# Substitutions in a minibinder against a Burkholderiales helix-turn-helix protein

The target is a helix-turn-helix protein from Burkholderiales.

Target sequence: MDNKNTATQQASARQLIADIKAATGLSEAQIAKRLGISQPTVNRIVNGQGDCKTSTWMAITVLHQQVCLRPAPGNH

Starting binder sequence: SLKDELVEKRMRRLLRENPDISDKEFKKEVDKNRASNERIFMRLLAEMGIASESESKKMIEEDEDGFLPVYRIILASPQ

Co-folded model of the target and the binder:
């Protein structure tokens, strides 16, 4: 019930961070700065350790939309 | 509403002019128009397809300030 989306959010958060890394070349520390969370938190998510709060998942999803799903205006 | 549109423009200008504003100072600015900023956040996430307004409202009820880092990321986005 209240935890229904936690496993899905954790799985998608790992993939979204992987996509962000691939698209930007940023380190986990730099990604943490962009997300406004600690680098250990990013590391736990990448390694599948611990839960991912909804707010953290939302931040990752927003950043992913900005860097991975945006139109590629100068890269064609 | 018109008030919410003005609050959103003010918040975006704040971040554009002060990209390194501390999280504490950002929270103070959000709190000046807290209800408007919560509504703007819920609407923006719904427009982005990330969460419904009811899901976002529930998130804020469970953790009052958890939305602030997400909101900052959204508002700092170039438009």
């Amino acid at each position: 019930m209240d935890n229904k989306n936690t496993a899905t959010q954790q799985a998608s958060a790992r993939q979204l961070i992987a996509d962000i890394k691939a698209a930007t070349g940023l380190s986990e520390a730099q990604i943490a700065k962009r997300l406004g969370i600690s680098q250990p938190t990013v590391n736990r998510i990448v390694n599948g350790q611990g839960d991912c709060k909804t707010s953290t998942w939302m931040a990752i999803t927003v950043l992913h939309q900005q860097v991975c799903l945006r139109p590629a205006p100068g890269n064609h | 509403s018109l008030k919410d549109e003005l609050v959103e423009k003010r918040m975006r200008r704040l971040l554009r002019e002060n990209p390194d504003i501390s999280d504490k100072e950002f929270k103070k600015e959000v709190d000046k128009n807290r209800a408007s900023n919560e509504r703007i956040f819920m609407r923006l996430l719904a427009e982005m397809g990330i969460a419904s307004e009811s899901e976002s409202k529930k998130m804020i009820e469970e953790d009052e300030d958890g939305f602030l880092p997400v909101y900052r990321i959204i508002l700092a986005s170039p438009q």

All structures and changes in binding described here are computed predictions, not measurements.

## 1. I73V

The starting design is the current lead. Its Ile73, in helix 5, packs against the target's Leu35, Ala59 and Val62 and forms a backbone hydrogen bond to Gln66. When I73V is introduced, predicted binding declines. The mutant has no reliable modelled pose and is set aside. Valine is one carbon shorter, which may loosen packing in this background.

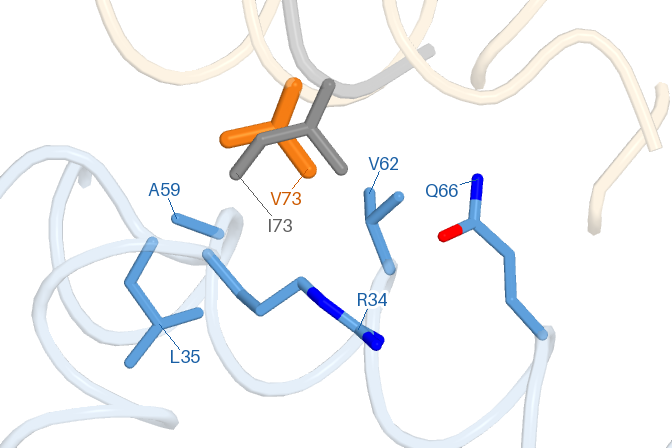
I73V near the target's Leu35, Ala59 and Val62, with the old side chain in gray, the new one in orange and target residues in blue. Throughout, dashed lines are the polar contacts of just the one model drawn; the text counts only contacts that most of the models share.

## 2. M48S/I73S

Binder Met48, in helix 3, rests on the target's Val62 and Gln65 and makes a backbone hydrogen bond to the latter, while Ile73 covers Leu35, Ala59 and Val62. Following M48S/I73S, the complex is predicted to be less stable. Its geometry is uncertain, and the lead stands. Small, polar serines probably cover this surface poorly, though their separate effects are unknown.

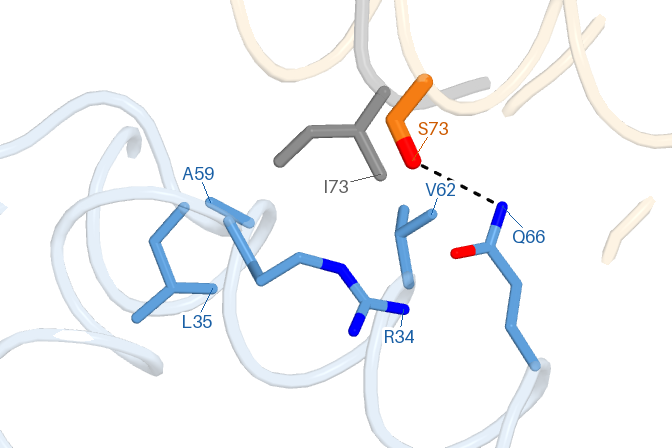
I73S beside the target's Leu35, Ala59 and Val62.

## 3. I73A/I74M

The binder's helix 5 neighbours Ile73 and Ile74 both touch the target's Val62. For predicted binding, I73A/I74M is strongly detrimental. No dependable pose emerges, and the pair is dropped. Trading branched side chains for a methyl group and a flexible chain may undo the fit around Val62.

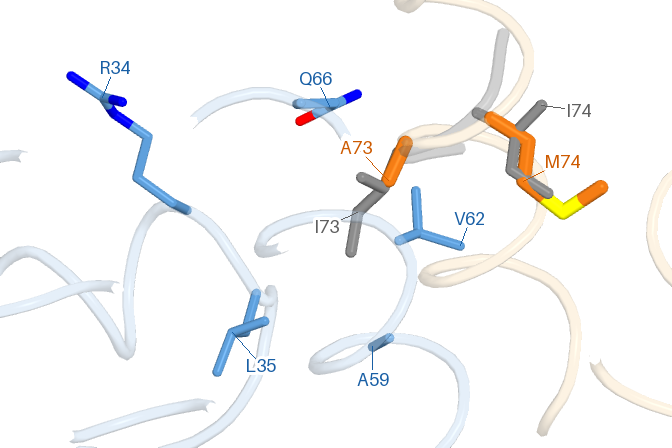
I73A/I74M with the target's Leu35, Ala59 and Val62.

## 4. M59R

Met59, in binder helix 4, lies against the target's Thr54, Ser55 and Met58. The computed verdict on M59R is a loss. The binder cannot be placed with confidence, and the lead keeps methionine. Arginine plausibly brings a charge where no acidic partner can offset the cost of burying it.

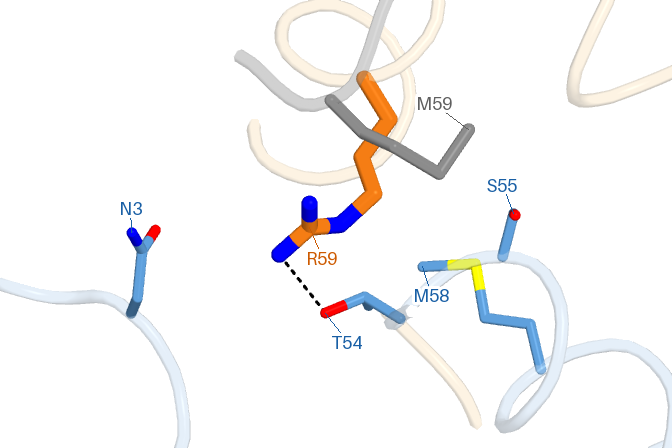
M59R beside the target's Thr54, Ser55 and Met58.

## 5. G66L/I73Y

In binder helix 5, Gly66 only grazes the target's Ser55, whereas Ile73 sits on Leu35, Ala59 and Val62. The G66L/I73Y mutant's affinity is estimated to be far below that of the current lead. It lacks a credible pose and is discarded. Both substitutions add bulk, so either could crowd the interface.

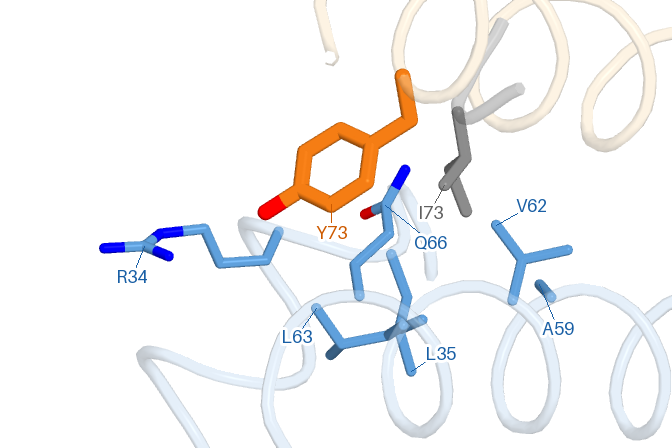
I73Y among the target's Leu35, Ala59, Val62 and Leu63.

## 6. L45Q/I50V

Leu45, in binder helix 3, touches the target's Met58, and Ile50, in the following loop, contacts Trp57, Thr61, Val62 and Gln65. If L45Q/I50V is made, binding is expected to be much poorer. The arrangement is unresolved, and neither substitution is kept. Added polarity at 45, lost volume at 50, or both may be responsible.

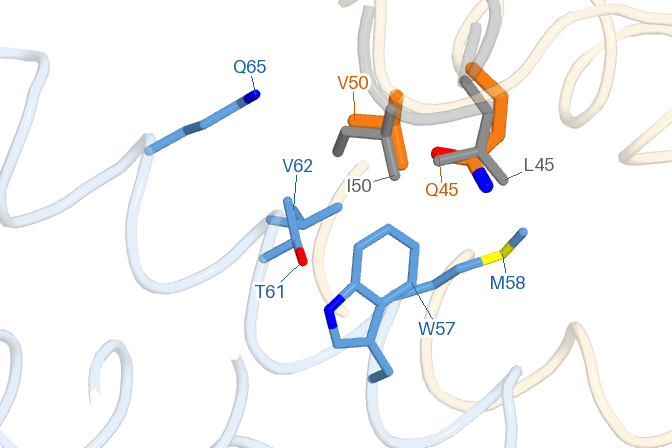
L45Q/I50V near the target's Trp57, Met58, Thr61 and Val62.

## 7. I50A

Binder Ile50 spans the target helix from Trp57 to Gln65. When I50A is introduced into the current lead, predicted binding falls sharply. No trustworthy pose remains, so isoleucine stays. Alanine is probably too short to bridge these successive helical turns.

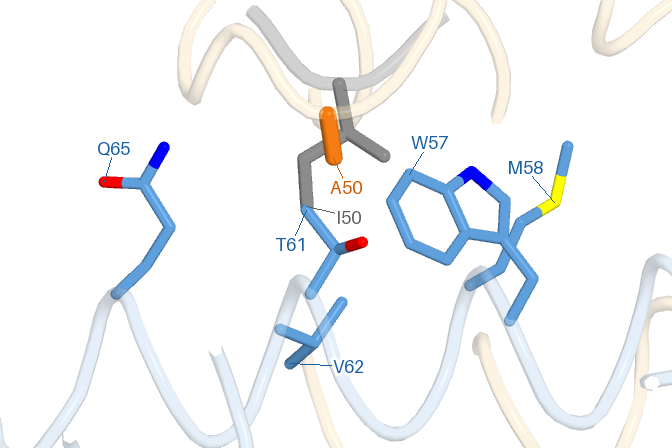
I50A facing the target's Trp57, Thr61, Val62 and Gln65.

## 8. V70Q

Val70, in binder helix 5, nestles against the target's Ser55, Met58 and Ala59. Following V70Q, the modelled complex is far less stable. With no well-defined pose, the mutant is set aside. Glutamine's amide would likely give up water here without finding enough replacement hydrogen bonds.

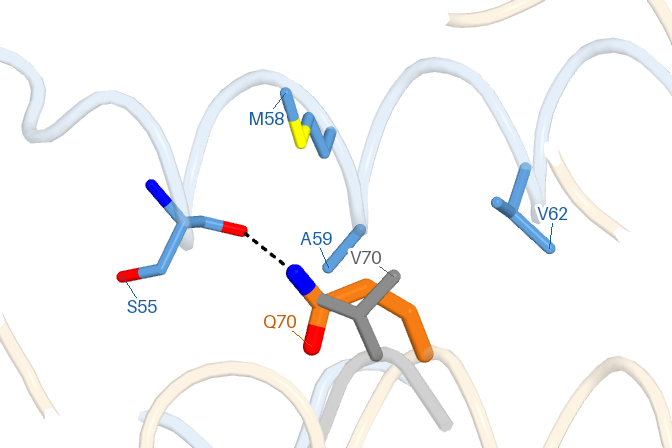
V70Q beside the target's Ser55, Met58 and Ala59.

## 9. L45F

The binder's Leu45 meets the target at Met58. For binding, L45F is predicted to be highly detrimental. Its contacts cannot be assigned reliably, and leucine is retained. Phenylalanine is also hydrophobic, so the likelier problem is a rigid ring that crowds either the interface or the binder's own helices.

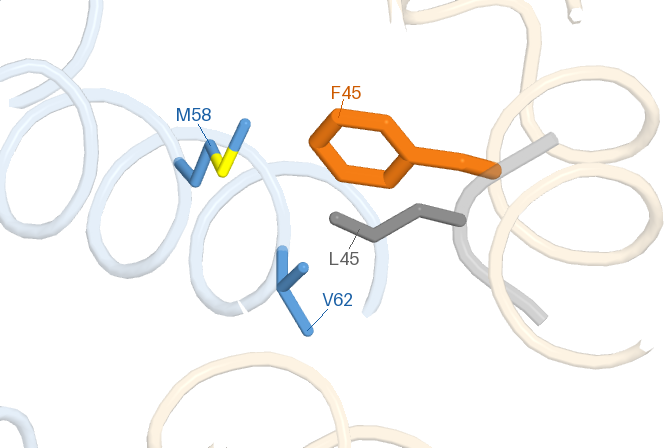
L45F near the target's Met58 and Val62.

## 10. V70L

Binder Val70 contacts the target's Ser55, Met58 and Ala59. For V70L, the predicted effect is neutral, and the lead is unchanged.

Leu70 keeps Met58 and Ala59 but exchanges Ser55 for Val62. Binder Ile50 gains Met58, and binder Asp63 forms a salt bridge with the target's Lys53 and a hydrogen bond to Ser55. Meanwhile the binder's Leu45, Ile50 and Ile73 lose Met58, Gln65 and Ala59, respectively. The site seems to accept a larger aliphatic residue through offsetting adjustments.

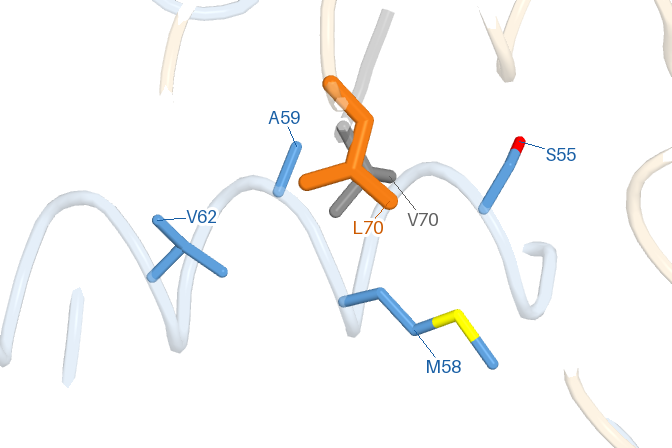
V70L with the target's Ser55, Met58, Ala59 and Val62.

## 11. I50N/S77L

Binder Ile50 packs on the target's Trp57, Thr61, Val62 and Gln65, and Ser77, in the binder's terminal loop, touches Gln66. The estimated affinity of I50N/S77L is much lower than the current lead's. No convincing pose is found, and the pair is dropped. A polar residue at 50 could explain this, given the sensitivity seen with I50A, but S77L may contribute.

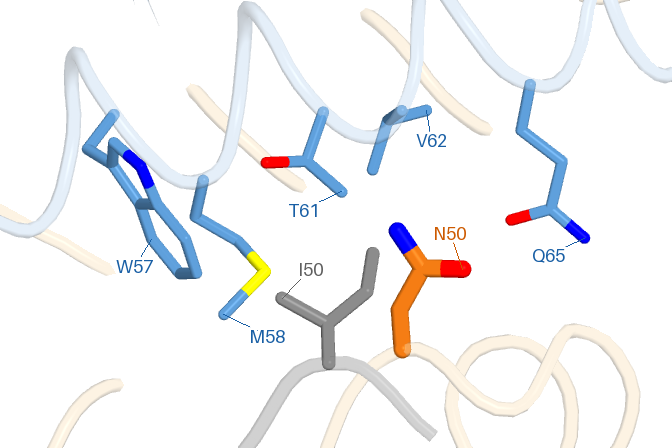
I50N facing the target's Trp57, Thr61, Val62 and Gln65.

## 12. I50L

The binder's Ile50 lies along the target's Trp57, Thr61, Val62 and Gln65. If I50L is made, predicted binding is poorer, though the drop is smaller than with alanine. The pose is uncertain, and isoleucine remains. Leucine has the same size but branches farther from the backbone, suggesting that shape matters alongside hydrophobicity.

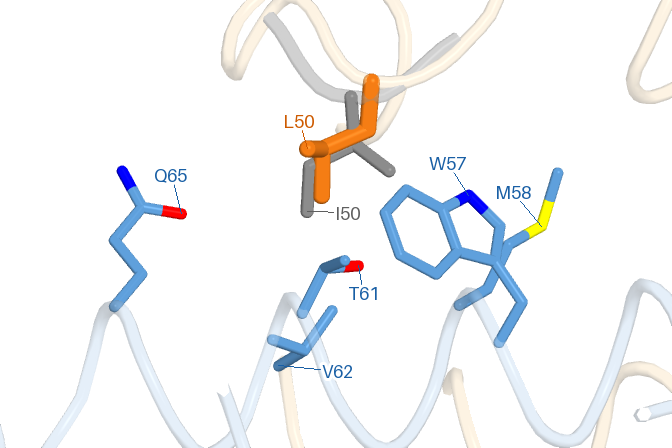
I50L against the target's Trp57, Thr61, Val62 and Gln65.

## 13. L45V/I73V

Binder Leu45 contacts the target's Met58, and Ile73 contacts Leu35, Ala59 and Val62. When L45V/I73V is introduced, computed binding declines. The mutant has no settled pose and is not kept. I73V alone also lowers the prediction in this background, so the role of L45V is unclear.

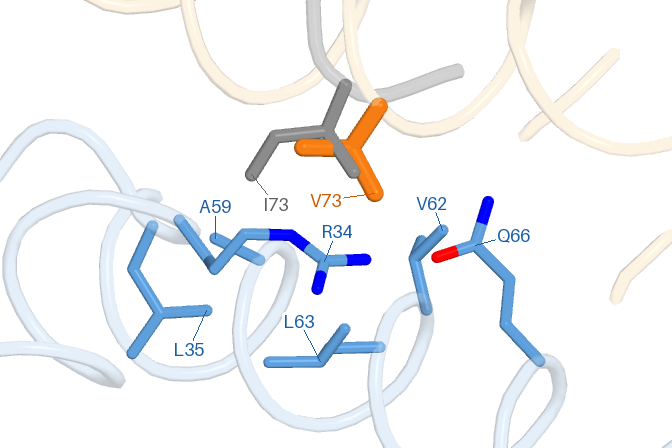
I73V near the target's Leu35, Ala59, Val62 and Gln66.

## 14. I73A

The side chain of binder Ile73 reaches the target's Leu35, Ala59 and Val62. Following I73A, the complex is predicted to be less stable. Its pose is unreliable, and the lead stands. Alanine probably leaves this patch underfilled. The loss is milder than with I73A/I74M, implying that I74M adds a penalty in that pair.

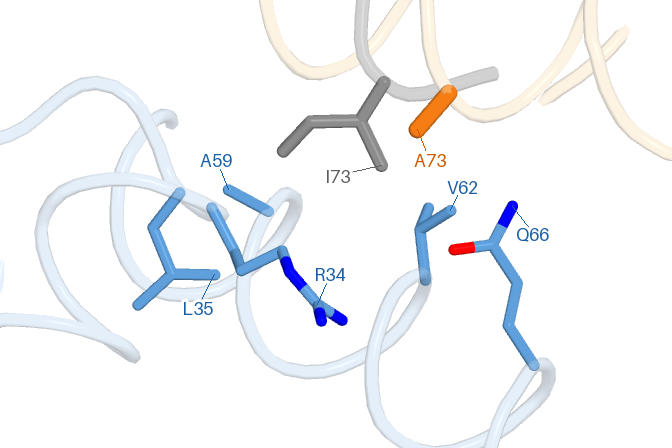
I73A beside the target's Leu35, Ala59 and Val62.

## 15. V70E

Binder Val70 sits on the target's Ser55, Met58 and Ala59. For modelled binding, V70E is severely detrimental. No clear pose results, and valine is kept. With leucine tolerated and both glutamine and glutamate disfavored, polarity appears to matter more here than a modest increase in size.

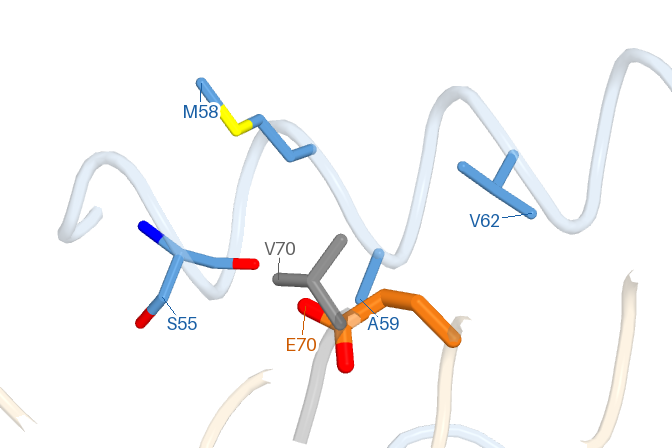
V70E beside the target's Ser55, Met58 and Ala59.

## 16. P69R

Pro69, in binder helix 5, makes only glancing contact with the target's Leu35. The computed verdict on P69R is a large gain, and this mutant becomes the current lead.

Arg69 packs along the target's Leu35, Gly36 and Ile37 and hydrogen-bonds to Ser55. Binder Asp63 gains a salt bridge to the target's Lys53 and its own hydrogen bond to Ser55. Arginine's long chain and polar tip probably engage a loop beyond proline's reach, outweighing any repulsion from nearby Lys53. Removing proline may also steady the helix.

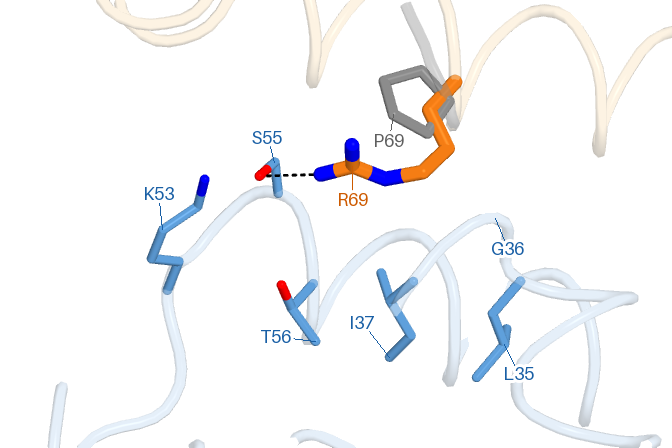
P69R with the target's Leu35, Gly36, Ile37, Lys53 and Ser55.

## 17. I73V/S77G

In the lead carrying Arg69, Ile73 still packs on the target's Leu35, Ala59 and Val62, while Ser77 only brushes Gln66. The I73V/S77G mutant's affinity is estimated to be higher than the current lead's, and both substitutions are carried forward.

Val73 loses Ala59 but keeps Leu35, Val62 and the backbone hydrogen bond to Gln66, which Gly77 only skims. The binder's Leu45 leaves Met58, Arg69 leaves Ile37, and Asp63 loses its salt bridge. These contacts do not explain the gain. Since I73V is unfavorable in the starting design, its effect may depend on Arg69, or Gly77 may compensate for it.

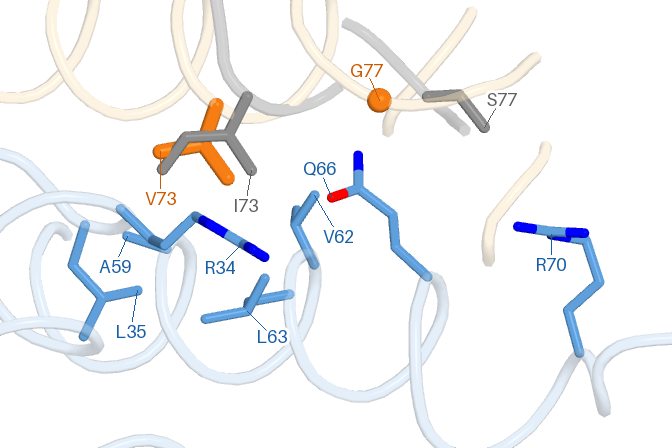
I73V/S77G near the target's Leu35, Val62 and Gln66.

## 18. E53K

Glu53, in binder helix 4, has no persistent contact with the target. If E53K is made, binding is expected to be comparable, and the lead is retained. The new lysine also makes no lasting contact, although binder Arg69 regains the target's Ile37. The charge reversal probably lies too far from the interface to matter.

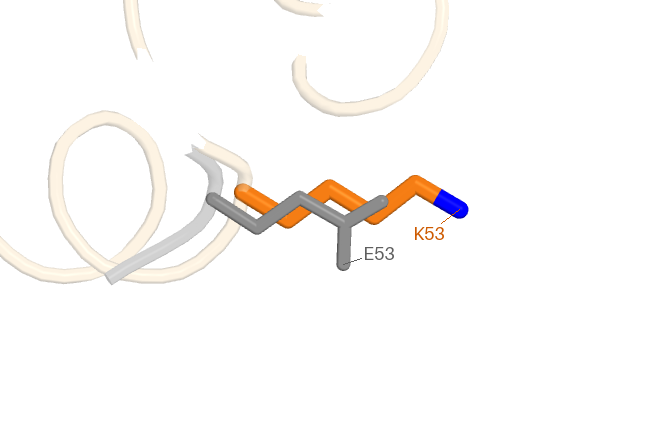
E53K, with no target residue close enough to be drawn.

## 19. D63F

Asp63, in a binder loop, hydrogen-bonds to the target's Ser55. When D63F is introduced into the current lead, predicted binding declines, so aspartate stays. Phe63 finds no stable contact, and binder Arg69 is no longer close to the target's Lys53. Losing the hydrogen bond without gaining any packing likely outweighs the relief from charge repulsion.

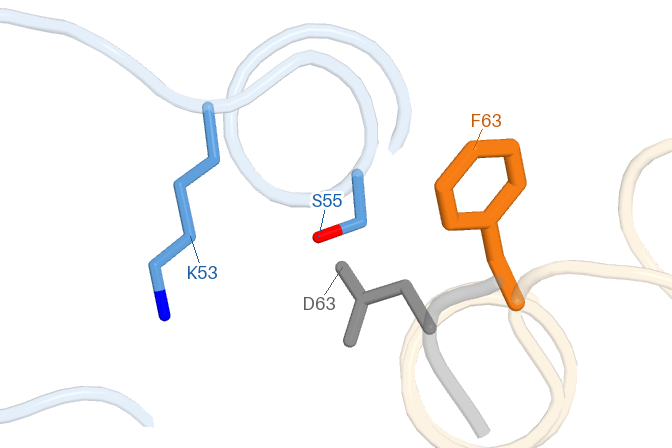
D63F near the target's Lys53 and Ser55.

## The final design and what the target wants

The best design carries P69R/I73V/S77G. It is predicted to bind far better than the starting design, with a confidently modelled interface.

Final binder sequence: SLKDELVEKRMRRLLRENPDISDKEFKKEVDKNRASNERIFMRLLAEMGIASESESKKMIEEDEDGFLRVYRVILAGPQ

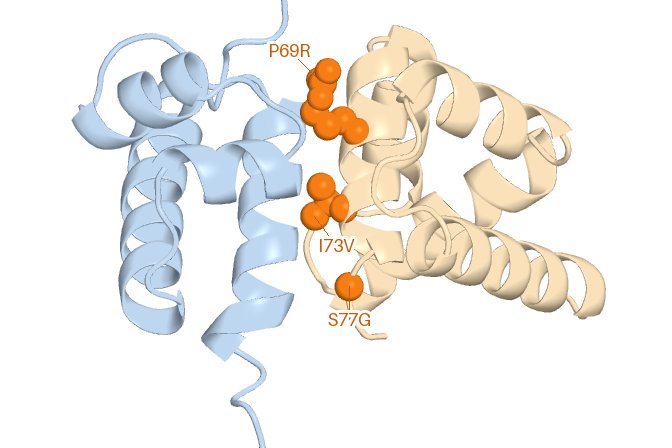
The whole final complex, with the target in pale blue, the binder in pale orange and side chains that differ from the start as orange spheres.

The predictions favor aliphatic coverage of the target's helical face around Met58, Ala59 and Val62. Binder position 50 prefers isoleucine, which in the final model touches Trp57, Met58, Thr61, Val62 and Gln65. Position 70 accepts valine or leucine, and methionine at 59 covers Ser55 and Met58. Ile74 rests on Val62, as does Val73, which also reaches Leu35 but is favored only in the company of Arg69 and Gly77.

Around this core, the models favor polar contacts. Binder Arg69, the source of the largest predicted gain, lies on the target's Leu35 and Gly36 and, in the final model, hydrogen-bonds to the Gly36 backbone. Binder Asp63 hydrogen-bonds to Ser55, while Met48 and Val73 make backbone hydrogen bonds to Gln65 and Gln66, respectively.

The predictions argue against polar or charged residues at binder position 70, arginine at 59, alanine at 50 or 73, leucine at 50, and phenylalanine at 45 or 63.